The surface this binder covers runs across helices, strands and loops of D,D-heptose 1,7-bisphosphate phosphatase from Lentisphaerota, mixing charged side chains with nonpolar patches and exposed backbone.

Target sequence: MRQRYVFLDRDDTLIVDKQYLREPAGIEFTPRALEGLQRLQAAGYGLVLVTNQSGIGRGLLTENDLAAVHARLRELLARQGLALDAIYYCPHHPQDGCRCRKPATGMLEQACRDFAVDIAQSVMIGDSEADIRMGRAFGLATIQLRLDDSRPNHGADYLAADLAEAADWLLKRPPSPHGKHAEG

We start from a helical minibinder of 65 residues: MDLERLDRLITNILYIPEANRPAFFRRLARGFSDEEARELAARLRELGLEELARDFERAFEEVRQ

The two are predicted to dock like this:
Amino acid sequence: MRQRYVFLDRDDTLIVDKQYLREPAGIEFTPRALEGLQRLQAAGYGLVLVTNQSGIGRGLLTENDLAAVHARLRELLARQGLALDAIYYCPHHPQDGCRCRKPATGMLEQACRDFAVDIAQSVMIGDSEADIRMGRAFGLATIQLRLDDSRPNHGADYLAADLAEAADWLLKRPPSPHGKHAEG
Amino acid sequence: MDLERLDRLITNILYIPEANRPAFFRRLARGFSDEEARELAARLRELGLEELARDFERAFEEVRQ
């Protein structure tokens, strides 16, 4: 049986955007992120991070810098009983034309090769247009996080102030119908 | 499965805290054929990760309903 997943952006979704974060000490969770993820994990969602990290392609941080940040992130999450099943990132410069940089769907395609993802029961949560466009293109439900009311709506299925509100919406909605017929 | 995918999965496995391992392995195992499960367990044992291999095999048997 395929599994429900929450696909998460990292910056301004799970942690505060520190612009090319390269030091583990710089990790700061967004408001109510841990609460929201704890509820989603307890409800049976797998958690997967999908993040554009163009700082690597721009030469502003290294793969080793990113690995150290993500190792600390996993440690901090583990202290809260949380685990990410995987982290997918795109290291490319925006001009490289790769298939993995959001809104392209390459990172989600890889996740579906690695895990038995129930796309119709899974969700993309992010703060940017690239997140929402990627999620919609892949057939995921989409939740946009708005850190403040000045940000435009990118056409997501739901707008949430934080991950706890996103969890509220997800856990209260009925199971998604599989098109006109049941799907496996 | 190809060796690159296998090694990527093992890297992910090594990051999973022990408390989260049973649920993670059940999610992972649902996408596996019998052959793929044997390959992953064999690779884990080749790397000296016997406990992880046994934990994965247990989860695979549980989800093979």

All the structures and binding effects we discuss come from computation, not experiment. Each round makes replacements in the baseline, the best binder so far, and they carry forward only if the variant beats it.

## Round 1: D7E, N20L

With D7E in helix 1 and N20L in helix 2, the modelled interface improves. Position 7 has no lasting target contact either way. N20 hydrogen-bonds to the backbone of target G81 and touches A83; leucine gives up that bond and lies against Q41, L82 and A83. Binder N12 also gains a hydrogen bond to target R74, and binder Y15 reaches target A71. Nonpolar packing may explain the gain, though neither replacement is tested alone. Both enter the baseline.

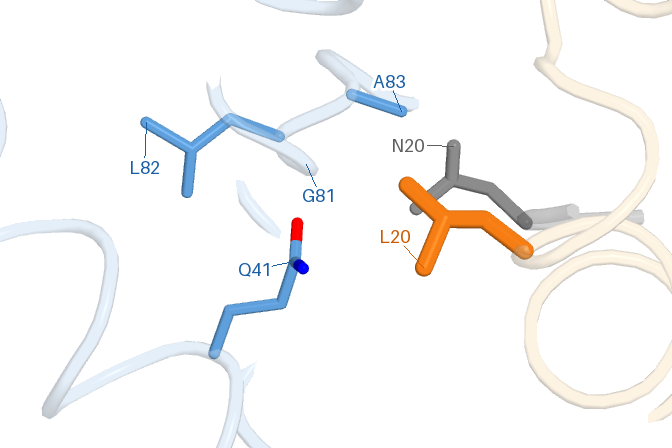
N20L beside target Q41, G81, L82 and A83, with the old side chain gray, the new one orange and target residues blue. Throughout, dashed lines are the polar contacts of just the one model drawn; some don't hold up in repeat predictions, and the text doesn't count them.

## Round 2: R5E, R8Y, L20I

Combining R5E and R8Y in helix 1 with L20I is expected to reduce affinity sharply. The variant cannot be placed reliably, so its contacts are unknown. Both original arginines form salt bridges with target D114. Removing them and putting an acid nearby is a plausible cause, but isoleucine's different shape could contribute.

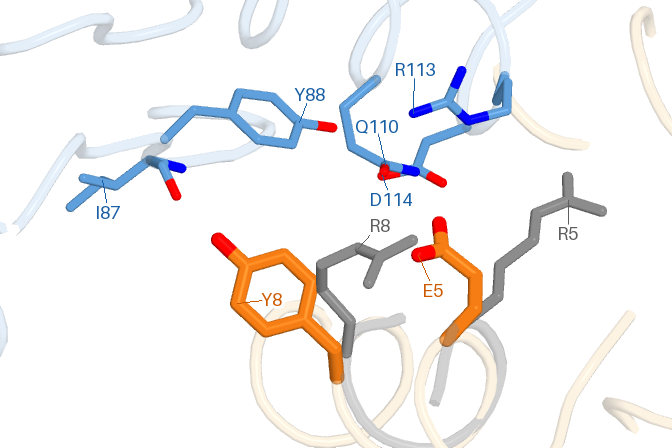
R5E and R8Y, laid onto the earlier pose, near target Q110, R113 and D114.

## Round 3: R8M

R8M alone is expected to hurt badly. Arginine rests on target Q110 and pairs with D114, whereas methionine only grazes Y88 and D114. Binder F24 also loses target F115. A long side chain without the charge appears insufficient here.

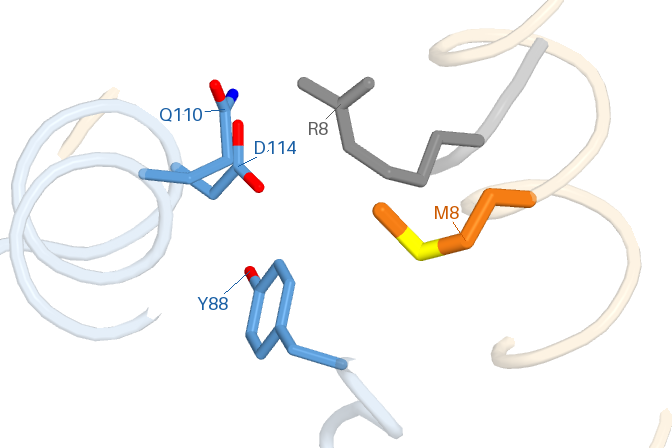
R8M with target Y88, Q110 and D114.

## Round 4: L28Y

For L28Y, in helix 2, the predicted effect is strongly negative. Tyrosine keeps leucine's contact with target F115 and adds a hydrogen bond to the D85 backbone, but binder F24 loses its hold on F115. The larger, more polar side chain may disturb this hydrophobic cluster.

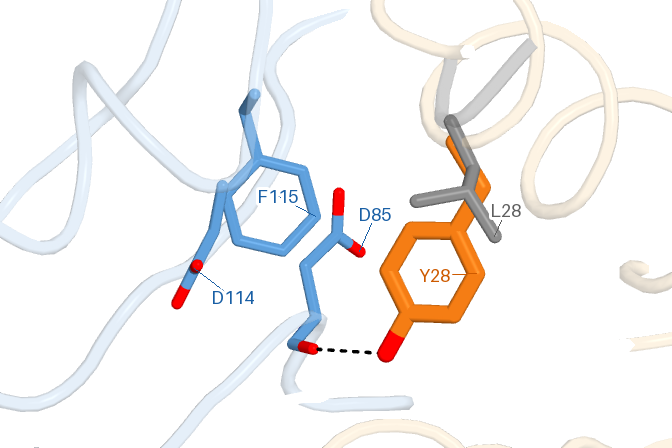
L28Y with target D85, D114 and F115.

## Round 5: F24Y, L28H, R30K

Helix 2 now takes F24Y, L28H and R30K, and is expected to make a much weaker binder. Y24 and H28 both hydrogen-bond to target D85, yet position 24 again loses F115. At position 30, contact shifts from target Q3 to M1. We cannot apportion blame, but new hydrogen bonds seem a poor trade for nonpolar packing here.

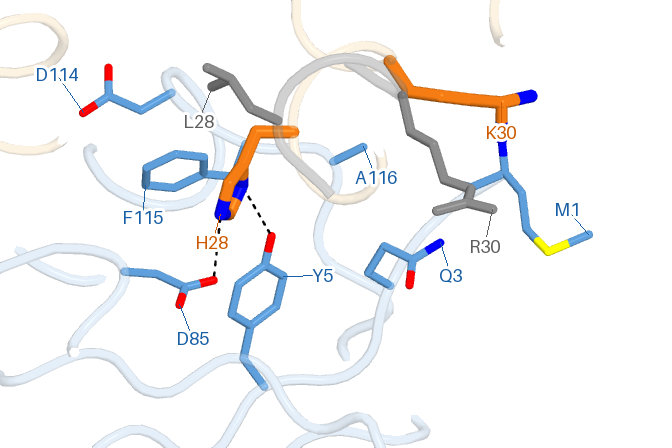
L28H and R30K near target M1, Q3, Y5, D85 and F115.

## Round 6: P17D

With P17D, in the loop after helix 1, the modelled interface deteriorates markedly. Aspartate still touches target A78, but binder N12 loses its bond to target R74, and binder Y15 leaves target A71. Proline's rigid ring probably helps position this stretch, and a charge is an unlikely match for alanine.

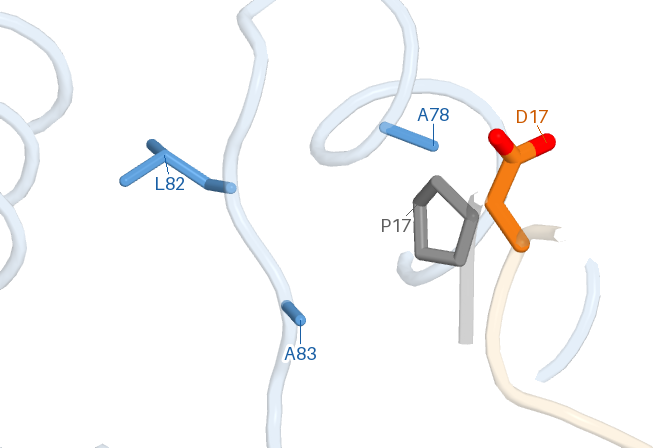
P17D with target A78, L82 and A83.

## Round 7: L20Q, R27S

L20Q and R27S, both in helix 2, are expected to reduce affinity greatly. No dependable binding arrangement emerges. In the baseline, R27 lies against target Q3 and G46 and forms a salt bridge with D85. Serine lacks that reach and charge, while glutamine makes position 20 polar; either could matter.

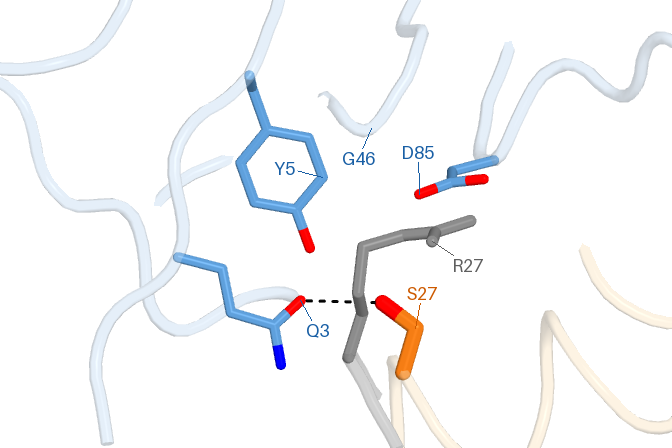
R27S with target Q3, Y5, G46 and D85.

## Round 8: R5Y, R27W

The predicted effect of R5Y with R27W is heavily negative, and the binder's placement is uncertain. R5 normally bonds to the backbone of target R113 as well as pairing with D114. Neutral aromatic rings can reproduce neither that salt bridge nor the one to target D85, which may explain the loss.

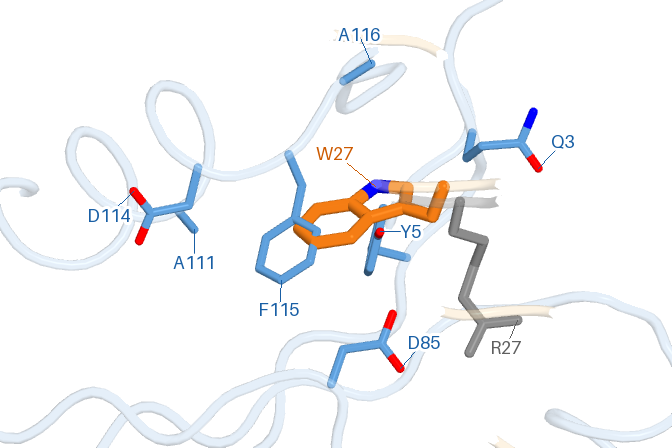
R27W, laid onto the earlier pose, near target Q3, D85 and F115.

## Round 9: I16H, R27L

Pairing the loop replacement I16H with R27L is expected to hurt severely. We have no trustworthy model of this complex. I16 only brushes target A83 and L84, so losing the salt bridge to target D85 looks the likelier cause, although histidine is not cleared.

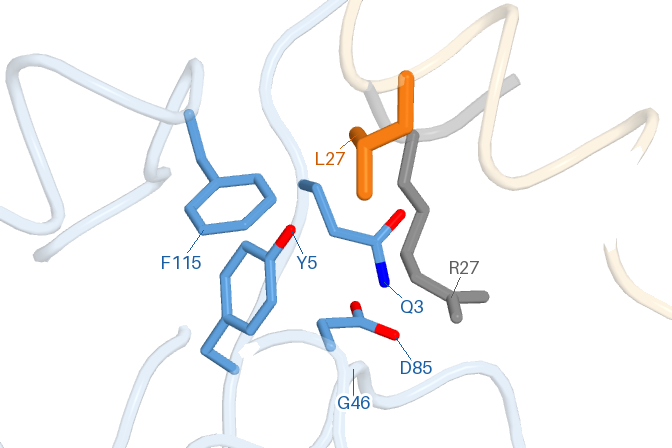
R27L with target Q3, G46, D85 and F115.

## Round 10: Y15E

Y15E, in helix 1, is expected to be a far weaker binder. Tyrosine covers target A71 and R74. Glutamate makes a salt bridge with R74 but abandons A71, while binder N12 loses its bond to R74 and binder R5 its salt bridge to target D114. The ring's broad surface seems more valuable than an exposed charge pair.

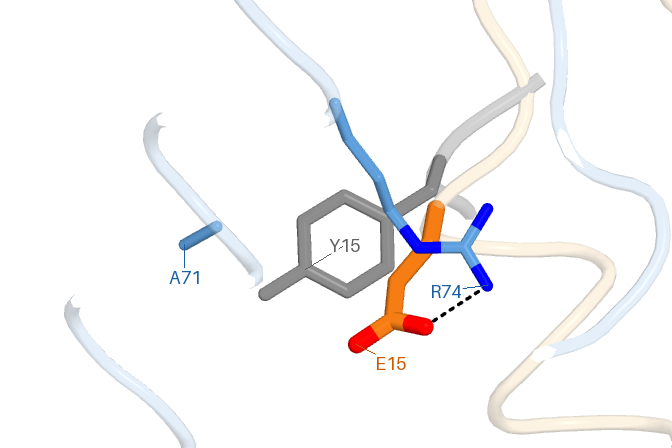
Y15E with target A71 and R74.

## Round 11: I16Q

Back in the loop, I16Q is expected to enhance affinity. Where isoleucine makes only glancing contact, glutamine hydrogen-bonds to the backbone of target L84. Its flexible amide apparently satisfies an available backbone group without sacrificing useful packing. Q16 joins the baseline.

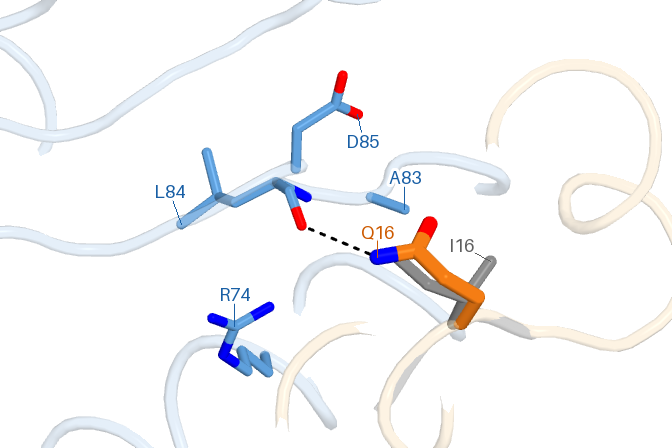
I16Q with target R74, A83, L84 and D85.

## Round 12: A23T, G31A

The modelled interface deteriorates with A23T and G31A in helix 2. Position 23 stays out of steady contact, while A31 settles against target F115 and A116, where glycine just skims A116. These contacts do not explain the decline. Threonine's lower helix preference, or glycine's usefulness at a helix end, might.

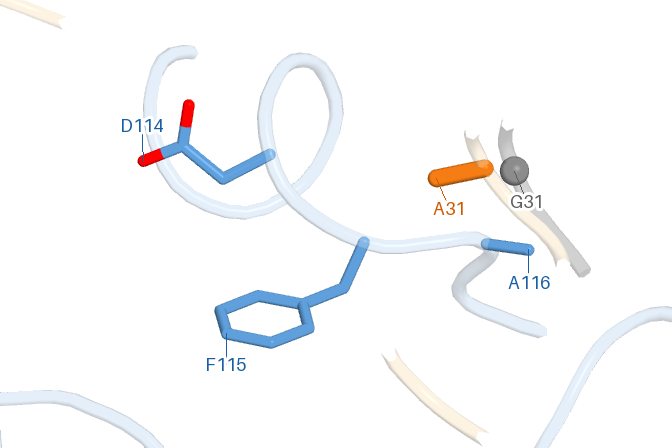
G31A with target D114, F115 and A116.

## Round 13: A23T, G31A, F32Y

The same pair plus F32Y, in the following loop, is also expected to hurt relative to the baseline. Either ring at position 32 scarcely meets target D114. A31 again contacts target F115 and A116, and binder R27 loses target G46. The added hydroxyl finds no target partner and offers no rescue.

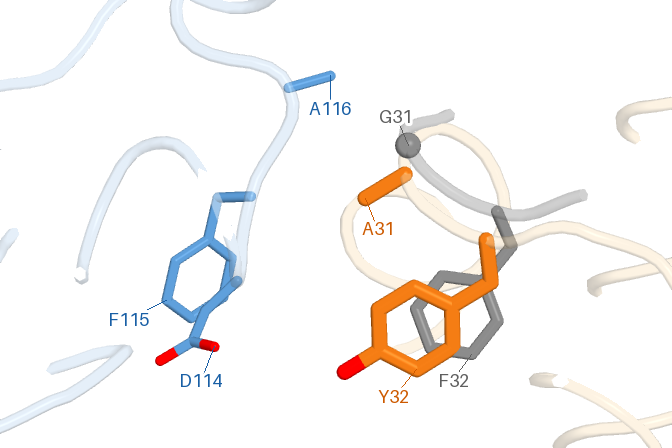
G31A and F32Y with target D114, F115 and A116.

## Round 14: E36D

E36D, in helix 3, leaves predicted affinity essentially unchanged. Neither acid has a persistent target contact, and shortening the side chain preserves its charge. The baseline keeps E36.

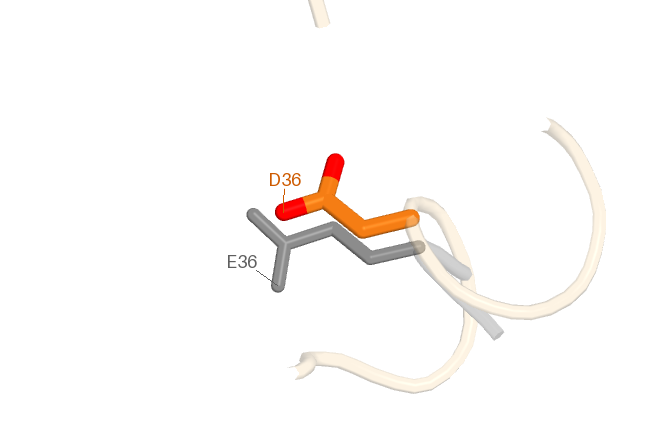
E36D, with no target residue close enough to draw.

## Round 15: L3E, L9A, E61R

Together, L3E and L9A in helix 1 and E61R in helix 4 are expected to help. Positions 3 and 61 make no regular target contact, and alanine gives up L9's contact with target D114. The contacts therefore leave the gain unexplained, and no single replacement can claim it. All three carry forward.

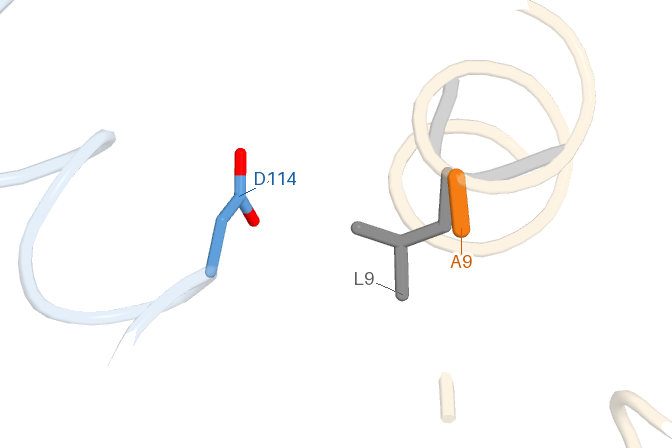
L9A beside target D114.

## Round 16: R27Q

R27Q by itself is expected to reduce affinity drastically, and it leaves the binding position in doubt. Glutamine can hydrogen-bond, but it is shorter and uncharged. This is our clearest evidence that arginine's pairing with target D85 matters, and it fits every earlier replacement at 27.

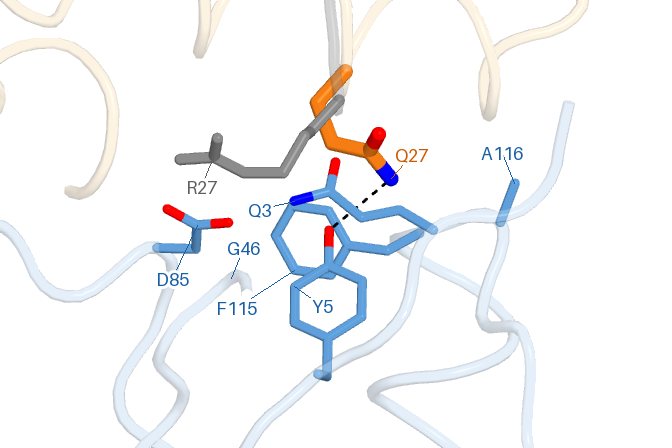
R27Q with target Q3, G46, D85 and F115.

## Round 17: R27W, R30A

For R27W with R30A, the predicted effect is again very negative, with no convincing placement on the target. Besides removing the charge that meets target D85, this drops R30's contact with target Q3 and its hydrogen bond to the M1 backbone. The share due to R30A is unknown.

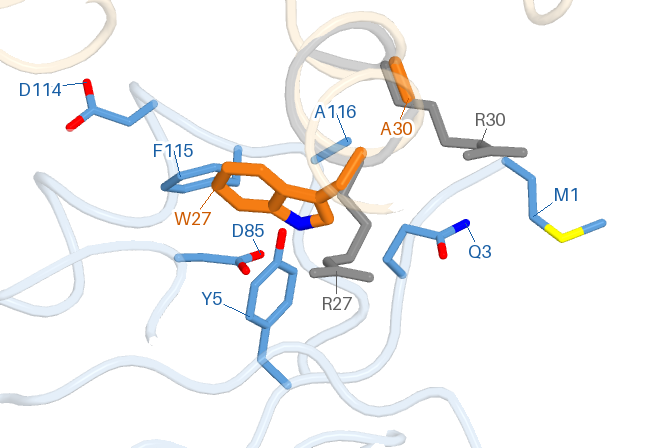
R27W and R30A, laid onto the earlier pose, near target M1, Q3 and D85.

## What the target asks of a binder

The best design comes from round 15 and carries L3E, D7E, L9A, I16Q, N20L and E61R. Its interface is modelled with confidence, and it is expected to be a much stronger binder than the starting design.

Final sequence: MDEERLERAITNILYQPEALRPAFFRRLARGFSDEEARELAARLRELGLEELARDFERAFREVRQ

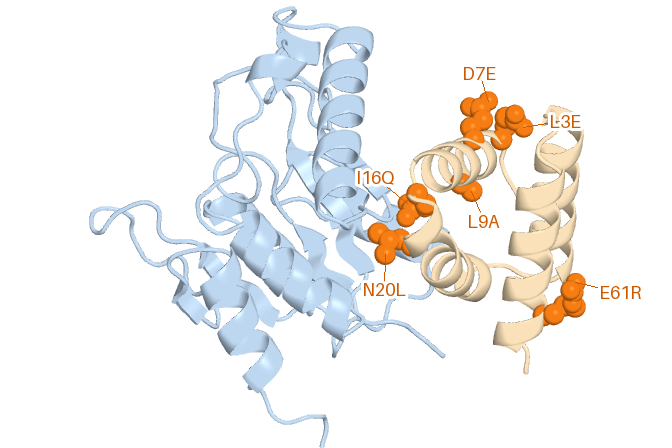
The whole final complex, with the target pale blue, the binder pale orange and side chains that differ from the start as orange spheres.

The predictions favor arginines facing the target's acids: binder R27 at target D85 and binder R8 at target D114. R5 supports the latter, though it is never replaced alone.

They also favor nonpolar packing, with binder F24 and L28 on target F115, binder P17 on target A78 and, less certainly, binder L20 on target L82 and A83. Binder Y15 supplies a broad ring over target A71 and R74. Polar side chains fit where they have partners: binder Q16 at the target's L84 backbone, N12 at target R74 and R30 at the target's M1 backbone.

The predictions argue against neutralizing R8 or R27, putting acids at binder positions 15 or 17, and placing polar rings at 28. On this surface, an extra hydrogen bond or salt bridge looks worthwhile only when the surrounding packing survives.